Single-residue changes to an antibody Fv against a YdhG-like domain-containing protein

The starting design is a 226-residue antibody Fv, made of heavy-chain (HC) and light-chain (LC) variable domains, which sits mainly across strands and loops of a YdhG-like domain-containing protein. All structures and binding outcomes described here are predicted by computation, and none has been measured.

Target sequence: MAQGEAVTAYLDSLPPTARERVELIRARVHATAPGLGEKISYGILTFTLDGRTVCYTAGYARHVAVYPLPDVSGDPDLAERMAPYVSGRGTLKFPHGAALPLDLVGDVAAAHLARLRGAGTA

Starting design: VH: QVQLVQSGAEVKKPGASVKVSCKASGYTFTLIPIHWVRQAPGQGLEWMGYIFPLIERIKYNEKFKGKATMTSDTSASTAYMELSSLRSDDTAVYYCARPAYGGKGLAYWGQGTTVTVSS VL: DIVMTQSPSTLSASVGDRVTITCKASQSIEKELAWYQQKPGKAPKLLISDATKLQSGVPSRFSGSGSGTEFTLTISSLQPDDFATYFCQQYYTDYHTFGQGTKLEIK

Here is the predicted structure of the unmutated complex.
């Protein structure tokens, strides 16, 4: 399919280590909730729920990234866990030389999903 | 409230350059891409590209590569578009615009900057 | 790249008419299409996103339909304020292409 082809082409464009780590992020985000979609938006892998952007991930020569930071104003534990990876004004940056914290990635995705669902959260 | 305010009209001679600014307010500038759209007199809308500071990505319509240079100043919440080696067919209104958060339809537009290139 | 072709180029209609403007994509863009209204001397205004989603503050007489390669913008009962040029735009690819526009003239 054309959207699956675009995602495959994006992955094929990545250096091998970046591809492997983006695939791990991809799998972990989909494990967070059923019914998530994928597309390429702004040249990077984009996760969607009913056409709305959940978050982005991208692979680079020396790191992989997740964008944007979720709202953690009510979750100081998540904020603390993210802090070592915060880069710039909205990026979680994961260097290839360090372990990829997939549980953190999943919790970041869940926070974005909670924002999109809005109703029913306290 | 979201606002995009562009720099004023410019009159230039052929061969000159112009730098159009787009000052953003009412949101976190880096989170949303800024698109540039041109409209020559009596013509339709032509997408020139976008700058997306969050992911450090700039995309140009191939027609404008070498003509247009997009930059931003995150501390000033301002996007810029510079047009070089101006010709008379660069005469147009240049708009900046951004989508709604999480969407791609261009929900907010600057007022436009008229660039006139004449001898 | 994806070519967006609008028809008709110019449309004349009377107040109260039902008006339909068509946009065709050169390949499937699913529902990744917006419609804009532009009045002379003004910036474009987003009317509809994702083919069918009416933007806040846009009168309900405007509606969008379609998916894949064919899309329509419908004004169910034309009002004098609807004199404008209408553009479609695809954003399915990273190259966000506009259609050439449809000028709606009201009599």
């Amino acid at each position: 399919m054309a959207q699956g082809e675009a995602v495959t082409a994006y992955l094929d464009s990545l250096p091998p280590t970046a591809r492997e780590r983006v695939e791990l992020i991809r799998a972990r985000v989909h494990a967070t909730a059923p019914g998530l979609g994928e597309k390429i938006s702004y040249g990077i892998l984009t996760f969607t729920l009913d056409g709305r952007t959940v978050c982005y991930t991208a692979g680079y020569a020396r790191h992989v990234a997740v964008y944007p930071l979720p709202d953690v104003s009510g979750d100081p534990d998540l904020a603390e866990r993210m802090a070592p990876y915060v880069s710039g004004r909205g990026t979680l940056k994961f260097p290839h030389g360090a372990a990829l914290p997939l549980d953190l990635v999943g919790d970041v995705a869940a926070a974005h999903l909670a924002r999109l669902r809005g109703a029913g959260t306290a | 409230q979201v606002q995009l305010v562009q720099s004023g009209a410019e009159v230039k001679k052929p061969g000159a350059s112009v730098k159009v600014s787009c000052k953003a307010s009412g949101y976190t500038f880096t989170l949303i891409p800024i698109h540039w759209v041109r409209q020559a007199p009596g013509q339709g809308l032509e997408w020139m590209g976008y700058i997306f500071p969050l992911i450090e990505r700039i995309k140009y319509n191939e027609k404008f590569k070498g003509k247009a240079t997009m930059t931003s100043d995150t501390s000033a919440s301002t996007a810029y578009m510079e047009l070089s080696s101006l010709r008379s067919d660069d005469t147009a209104v240049y708009y900046c615009a951004r989508p709604a958060y999480g969407g791609k339809g261009l929900a907010y537009w600057g007022q436009g900057t008229t660039v006139t290139v004449s001898s | 790249d994806i070519v967006m072709t609008q028809s008709p180029s110019t449309l004349s209609a009377s107040v109260g008419d039902r008006v339909t403007i068509t946009c065709k994509a050169s390949q499937s863009i699913e529902k990744e299409l917006a419609w804009y209204q532009q009045k002379p001397g003004k910036a474009p205004k987003l009317l509809i996103s994702d083919a069918t989603k009416l933007q806040s503050g846009v009168p309900s007489r405007f509606s969008g339909s379609g998916s894949g390669t064919e899309f329509t913008l419908t004004i169910s009962s034309l009002q004098p304020d609807d004199f404008a040029t209408y553009f479609c735009q695809q954003y399915y690819t990273d190259y966000h292409t506009f259609g050439q526009g449809t000028k709606l003239e009201i009599k």

Numbering is sequential along each chain and follows no antibody scheme. Binder residues carry the prefix HC or LC, and all others belong to the target.

The starting interface centres on target Tyr42, a loop residue surrounded by HC Pro33, HC Tyr50, HC Phe52, HC Arg57, HC Lys104, LC Asp94 and LC His96. HC His35 hydrogen-bonds to this tyrosine, and HC Arg57 to its backbone. In CDR-H2, HC Leu54 and HC Ile55 cover a patch formed by target Ile44, Tyr67, Pro68 and Gly90. CDR-H3 reaches target Ser41, Thr53 and Arg115, and HC Thr30 rests against target Arg89. LC Glu32 forms a salt bridge with target Lys39, and LC Tyr92 hydrogen-bonds to the backbone of target Gln3. Each design below makes one change to the best design so far, called the incumbent, and is compared with it.

1. After HC Pro33Asn, the binder is predicted to show a large loss in affinity relative to the starting design. The proline, in CDR-H1, lies against target Tyr42, and proline rings generally pair well with aromatic rings. With asparagine, the binder cannot be placed reliably on the target, so no new contacts can be described. A polar, more flexible residue plausibly gives up both the nonpolar contact and some of the loop's shape. The starting design remains the incumbent.

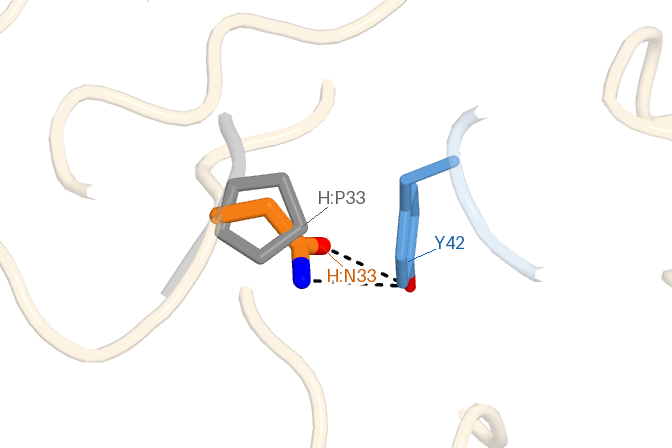
HC Pro33Asn beside target Tyr42, with the old side chain in gray, the new one in orange and the target residue in blue. Here and below, any dashes link polar atoms that lie close in one sampled model; the text counts only contacts that most of the models share.

2. There is reason to expect that LC Glu32Tyr makes binding neither appreciably stronger nor weaker. This CDR-L1 position exchanges its salt bridge with target Lys39 for packing against the same lysine. Elsewhere, HC His35 gains packing with target Tyr42, and LC Lys53 gains a hydrogen bond to the backbone of target Asp50. HC Lys104 is no longer close to the charge of target Lys39 and replaces HC Gly102 as the hydrogen-bond partner of target Thr53. These gains and losses may roughly cancel, and the change is not kept.

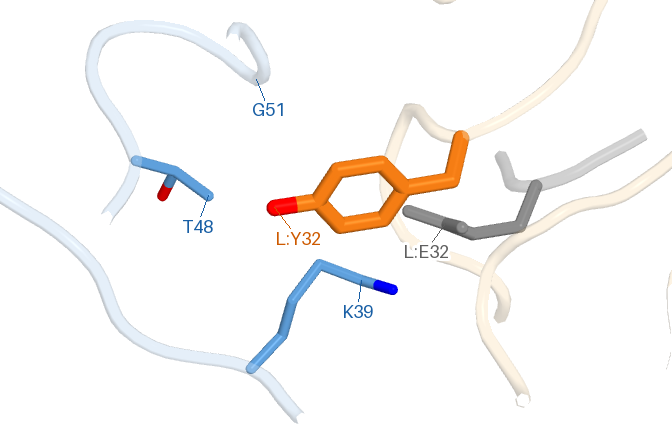
LC Glu32Tyr with target Lys39, Thr48 and Gly51.

3. HC Ile55Phe seems to diminish predicted affinity sharply. The isoleucine, in CDR-H2, sits against target Ile44 and Tyr67, and phenylalanine keeps these partners while also reaching target Tyr42 and Tyr56. LC Lys53 gains a hydrogen bond to the backbone of target Asp50, but the HC Gly102 backbone loses its bond to target Thr53. The wider contact does not explain so large a drop, although the bulky ring may shift how the neighbouring loops are seated. Isoleucine is retained.

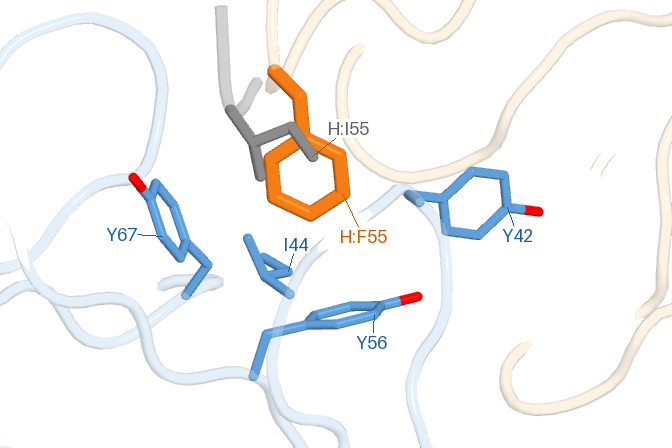
HC Ile55Phe with target Tyr42, Ile44, Tyr56 and Tyr67.

4. Due to HC Gly102Pro, the modelled interaction is severely undermined. The glycine, in CDR-H3, hydrogen-bonds through its backbone to target Thr53, whereas proline lies against target Tyr42 and Tyr56. New hydrogen bonds join the HC Gly103 backbone to target Tyr42 and HC Lys104 to the backbone of target Gly51. However, HC Tyr101 loses its packing with target Arg115, and HC Lys104 and LC His96 lose theirs with target Tyr42. Proline lacks an amide hydrogen and restricts the backbone, so it probably forces the loop into a less suitable shape. The incumbent stands.

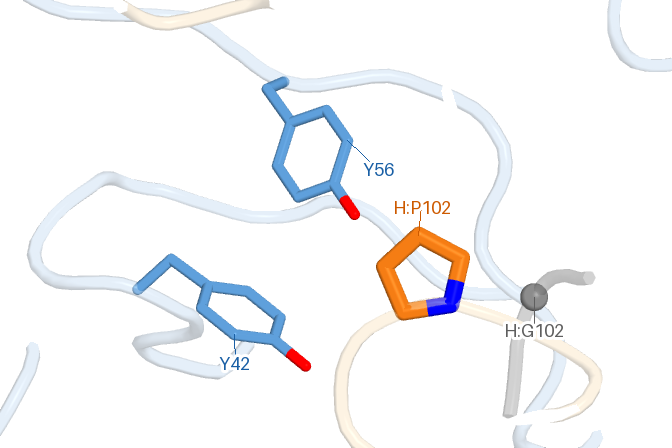
HC Gly102Pro with target Tyr42 and Tyr56, the old binder superposed on the new pose.

5. The HC Leu54Trp variant is predicted to bind much less strongly. The leucine, in CDR-H2, fits against target Tyr67, Pro68 and Gly90, a surface suited to a medium-sized nonpolar side chain. The tryptophan design yields no dependable bound arrangement, so its contacts are unknown. The indole may simply be too large for this site, and the change is discarded.

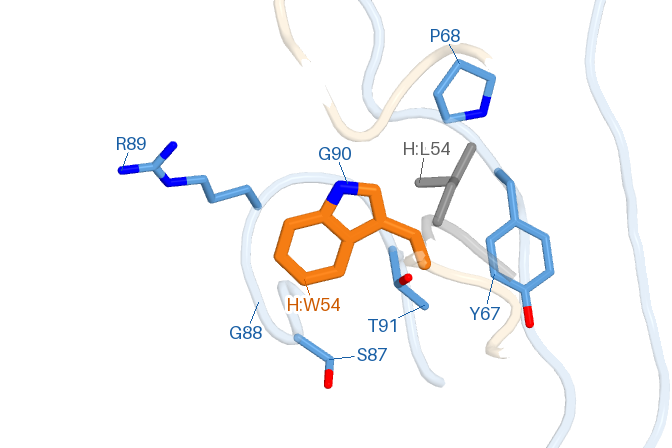
HC Leu54Trp with target Tyr67, Pro68 and the stretch from Ser87 to Thr91.

6. Carrying HC Tyr101Trp, the binder is expected to attach to the target with about equal firmness. The tyrosine, in CDR-H3, leans on target Arg115 in a helix, while tryptophan leans on target Pro68 in a loop. Both arginine and proline can pair with an aromatic face, so one contact apparently substitutes for the other. The incumbent keeps its tyrosine.

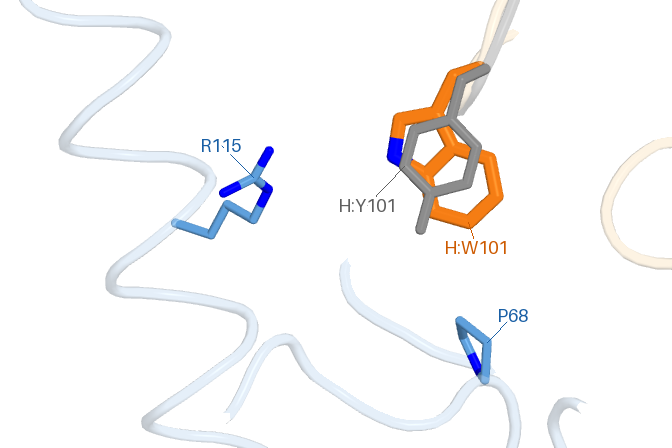
HC Tyr101Trp with target Pro68 and Arg115.

7. After HC Lys104Val, the binder shows a predicted gain in affinity over the incumbent. The lysine, in CDR-H3, hydrogen-bonds to target Ser41 and lies against target Tyr42, but it also holds a positive charge close to target Lys39. Valine only grazes these residues, and HC His35 now adds packing to its hydrogen bond with target Tyr42. Relief of charge repulsion probably outweighs the direct contacts given up. This design becomes the incumbent.

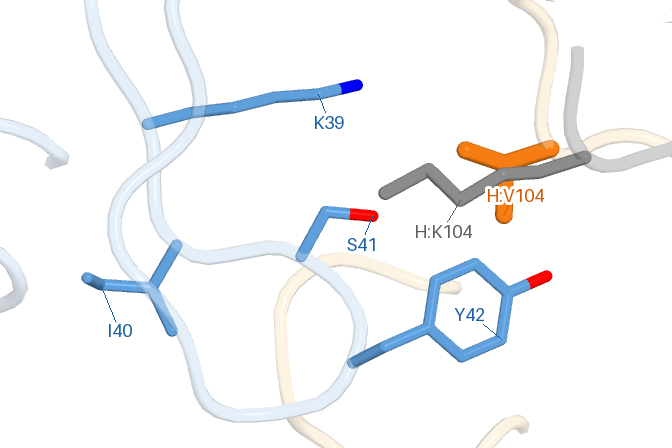
HC Lys104Val with target Lys39, Ile40, Ser41 and Tyr42.

8. There is reason to expect that LC His96Trp makes binding stronger. The histidine, in CDR-L3, rests against target Tyr42, yet tryptophan makes only marginal contact there, so direct packing does not explain the gain. Elsewhere, HC Arg57 comes to lie against target Gly43, and LC Glu32 gains a hydrogen bond to target Gln3 and packing with target Lys39. LC Tyr92 loses a hydrogen bond to the backbone of target Met1. The larger ring may act indirectly, by adjusting how the surrounding loops meet the target. This design, which also carries HC Lys104Val, becomes the incumbent.

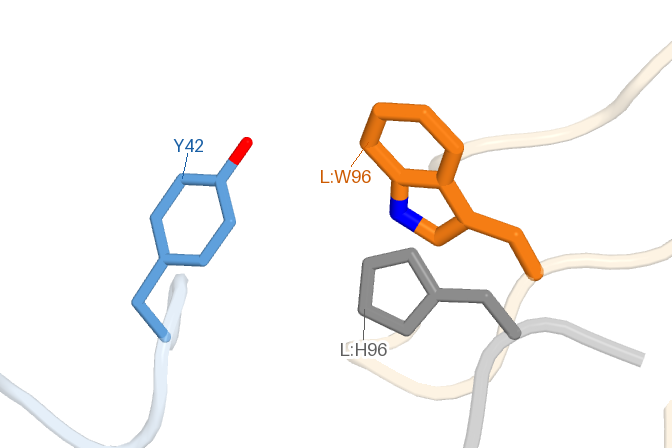
LC His96Trp with target Tyr42.

9. HC Tyr101Phe seems to leave computed affinity essentially intact. Without the hydroxyl, packing against target Arg115 gives way to glancing contact with target Arg52, Pro68 and Arg115. Taken with design 6, this suggests that neither the hydroxyl nor close contact with Arg115 is essential, although only aromatic residues are compared here. The change is not carried forward.

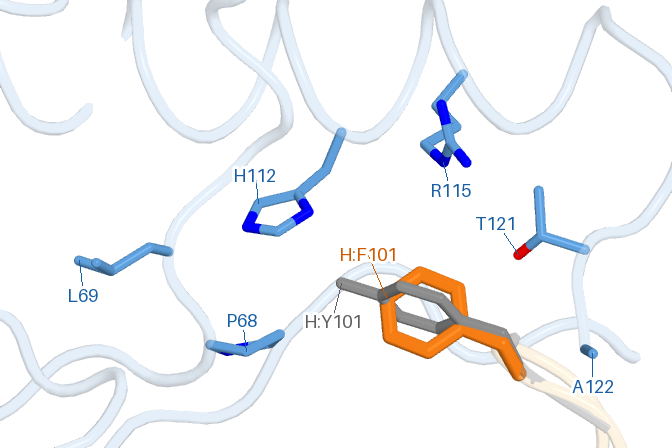
HC Tyr101Phe with nearby target residues, including Pro68, Leu69, His112 and Arg115.

10. With HC Leu31Arg, the modelled interaction is largely undisturbed. The leucine, in CDR-H1, only brushes target Pro68, Arg89 and Gly90, and arginine is similarly loose against target Leu69, Arg89 and Gly90. Neighbouring HC Thr30 picks up packing with target Arg89, as in the starting design. The position appears peripheral enough to accept a positive charge even near a target arginine. The incumbent is unchanged.

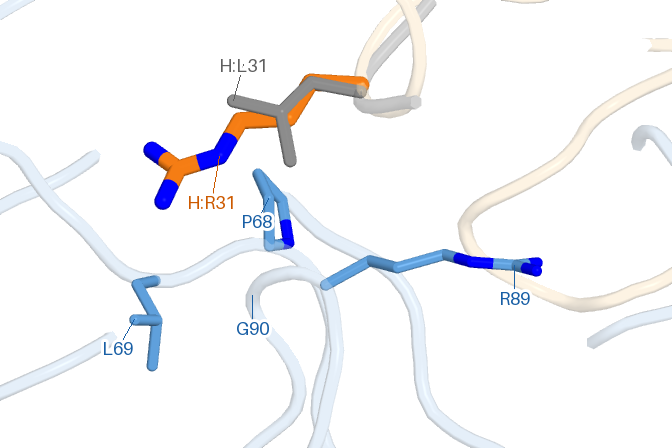
HC Leu31Arg with target Pro68, Leu69, Arg89 and Gly90.

11. The LC Lys53Arg variant is predicted to bind about as strongly as the incumbent. The lysine, in CDR-L2, hydrogen-bonds to the backbone of target Asp50. Arginine, also a long, positively charged donor, preserves that bond and additionally lies against target Arg52. The added contact seems to be worth little, and lysine is retained.

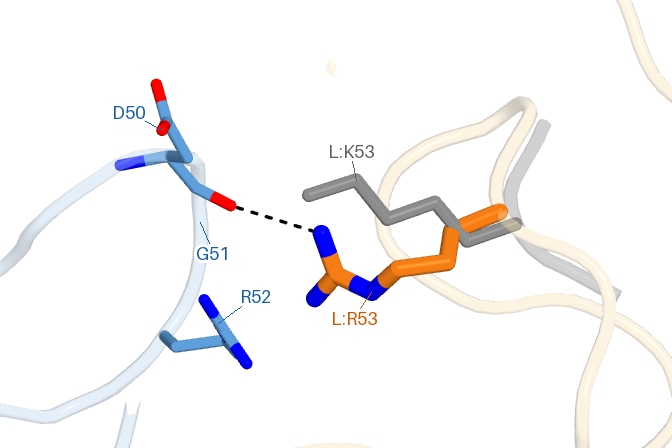
LC Lys53Arg with target Asp50, Gly51 and Arg52.

12. Carrying LC Lys53Gly, the binder is expected to attach with much the same firmness. Removing the side chain abolishes the hydrogen bond to the backbone of target Asp50 and leaves no persistent contact at this position. Since arginine and glycine fare alike, the bond probably contributes little, as is common where water can take the place of either partner. The change is not adopted.

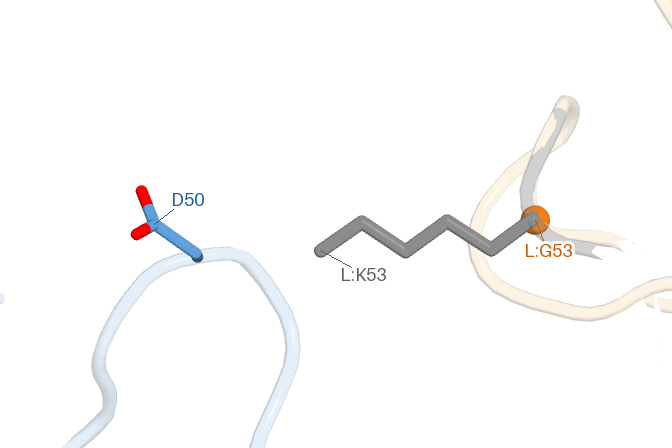
LC Lys53Gly with target Asp50.

13. After HC His35Trp, the binder shows a predicted loss in affinity relative to the incumbent. At this CDR-H1 position, both histidine and tryptophan hydrogen-bond to target Tyr42 and pack against it, so the contacts do not account for the difference. One possibility is that the larger ring crowds the space around the tyrosine or worsens the geometry of the bond. Histidine stays.

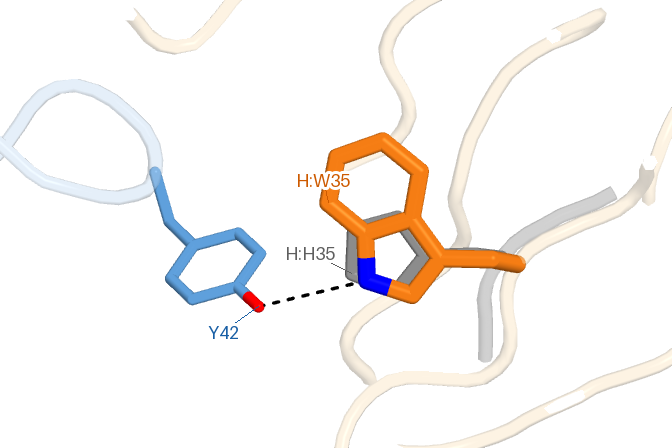
HC His35Trp with target Tyr42.

14. There is reason to expect that HC Pro33Leu makes binding much weaker. The proline lies against target Tyr42, and with leucine the binder's position on the target becomes too uncertain to assign contacts. Nonpolar leucine and polar asparagine (design 1) both bring large predicted losses, which suggests that the site depends on proline's compact ring or constrained backbone more than on hydrophobicity alone. The incumbent stands.

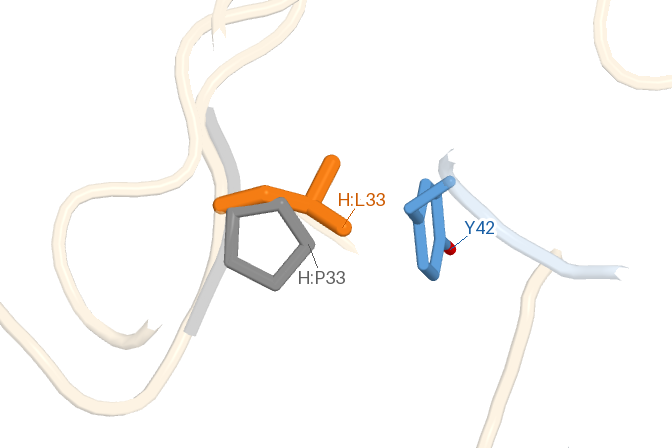
HC Pro33Leu with target Tyr42.

The best design overall is design 8, which combines HC Lys104Val and LC His96Trp. It is predicted to bind far more strongly than the starting design, and its interface is modelled with confidence.

Final design: VH: QVQLVQSGAEVKKPGASVKVSCKASGYTFTLIPIHWVRQAPGQGLEWMGYIFPLIERIKYNEKFKGKATMTSDTSASTAYMELSSLRSDDTAVYYCARPAYGGVGLAYWGQGTTVTVSS VL: DIVMTQSPSTLSASVGDRVTITCKASQSIEKELAWYQQKPGKAPKLLISDATKLQSGVPSRFSGSGSGTEFTLTISSLQPDDFATYFCQQYYTDYWTFGQGTKLEIK

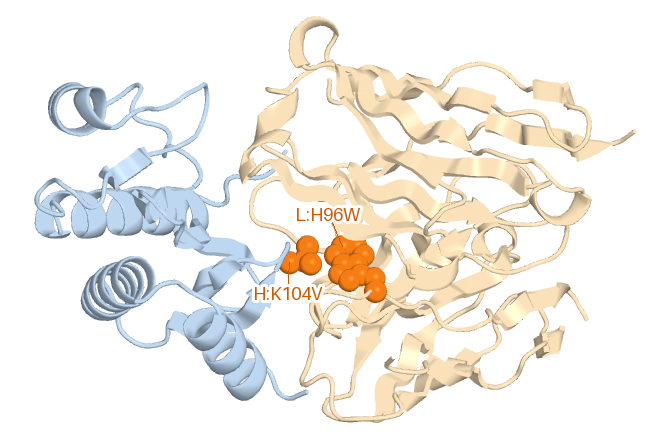
The final complex, with the target in pale blue, the binder in pale orange and the side chains from HC Lys104Val and LC His96Trp as orange spheres.

For this target, the predictions favor a closely fitted pocket around Tyr42, with proline at HC 33 and a modestly sized hydrogen-bonding histidine at HC 35. HC Tyr50, HC Phe52, HC Arg57 and LC Asp94 complete the pocket, although they are not varied here. Beside it, the predictions favor the aliphatic HC Leu54 and HC Ile55 over the patch around target Tyr67, and glycine at HC 102, whose backbone pairs with that of target Thr53. Near target Lys39, a small neutral valine is preferred to lysine at HC 104, while LC 32 accepts either glutamate or tyrosine. Tryptophan is preferred to histidine at LC 96, despite little direct contact.

HC 31 and LC 53 tolerate the changes tried, as does HC 101 among aromatic residues, with no clear predicted gain. The predictions argue against replacing HC Pro33, putting proline at HC 102, placing a positive charge at HC 104, or introducing larger aromatic side chains at HC 35, HC 54 or HC 55.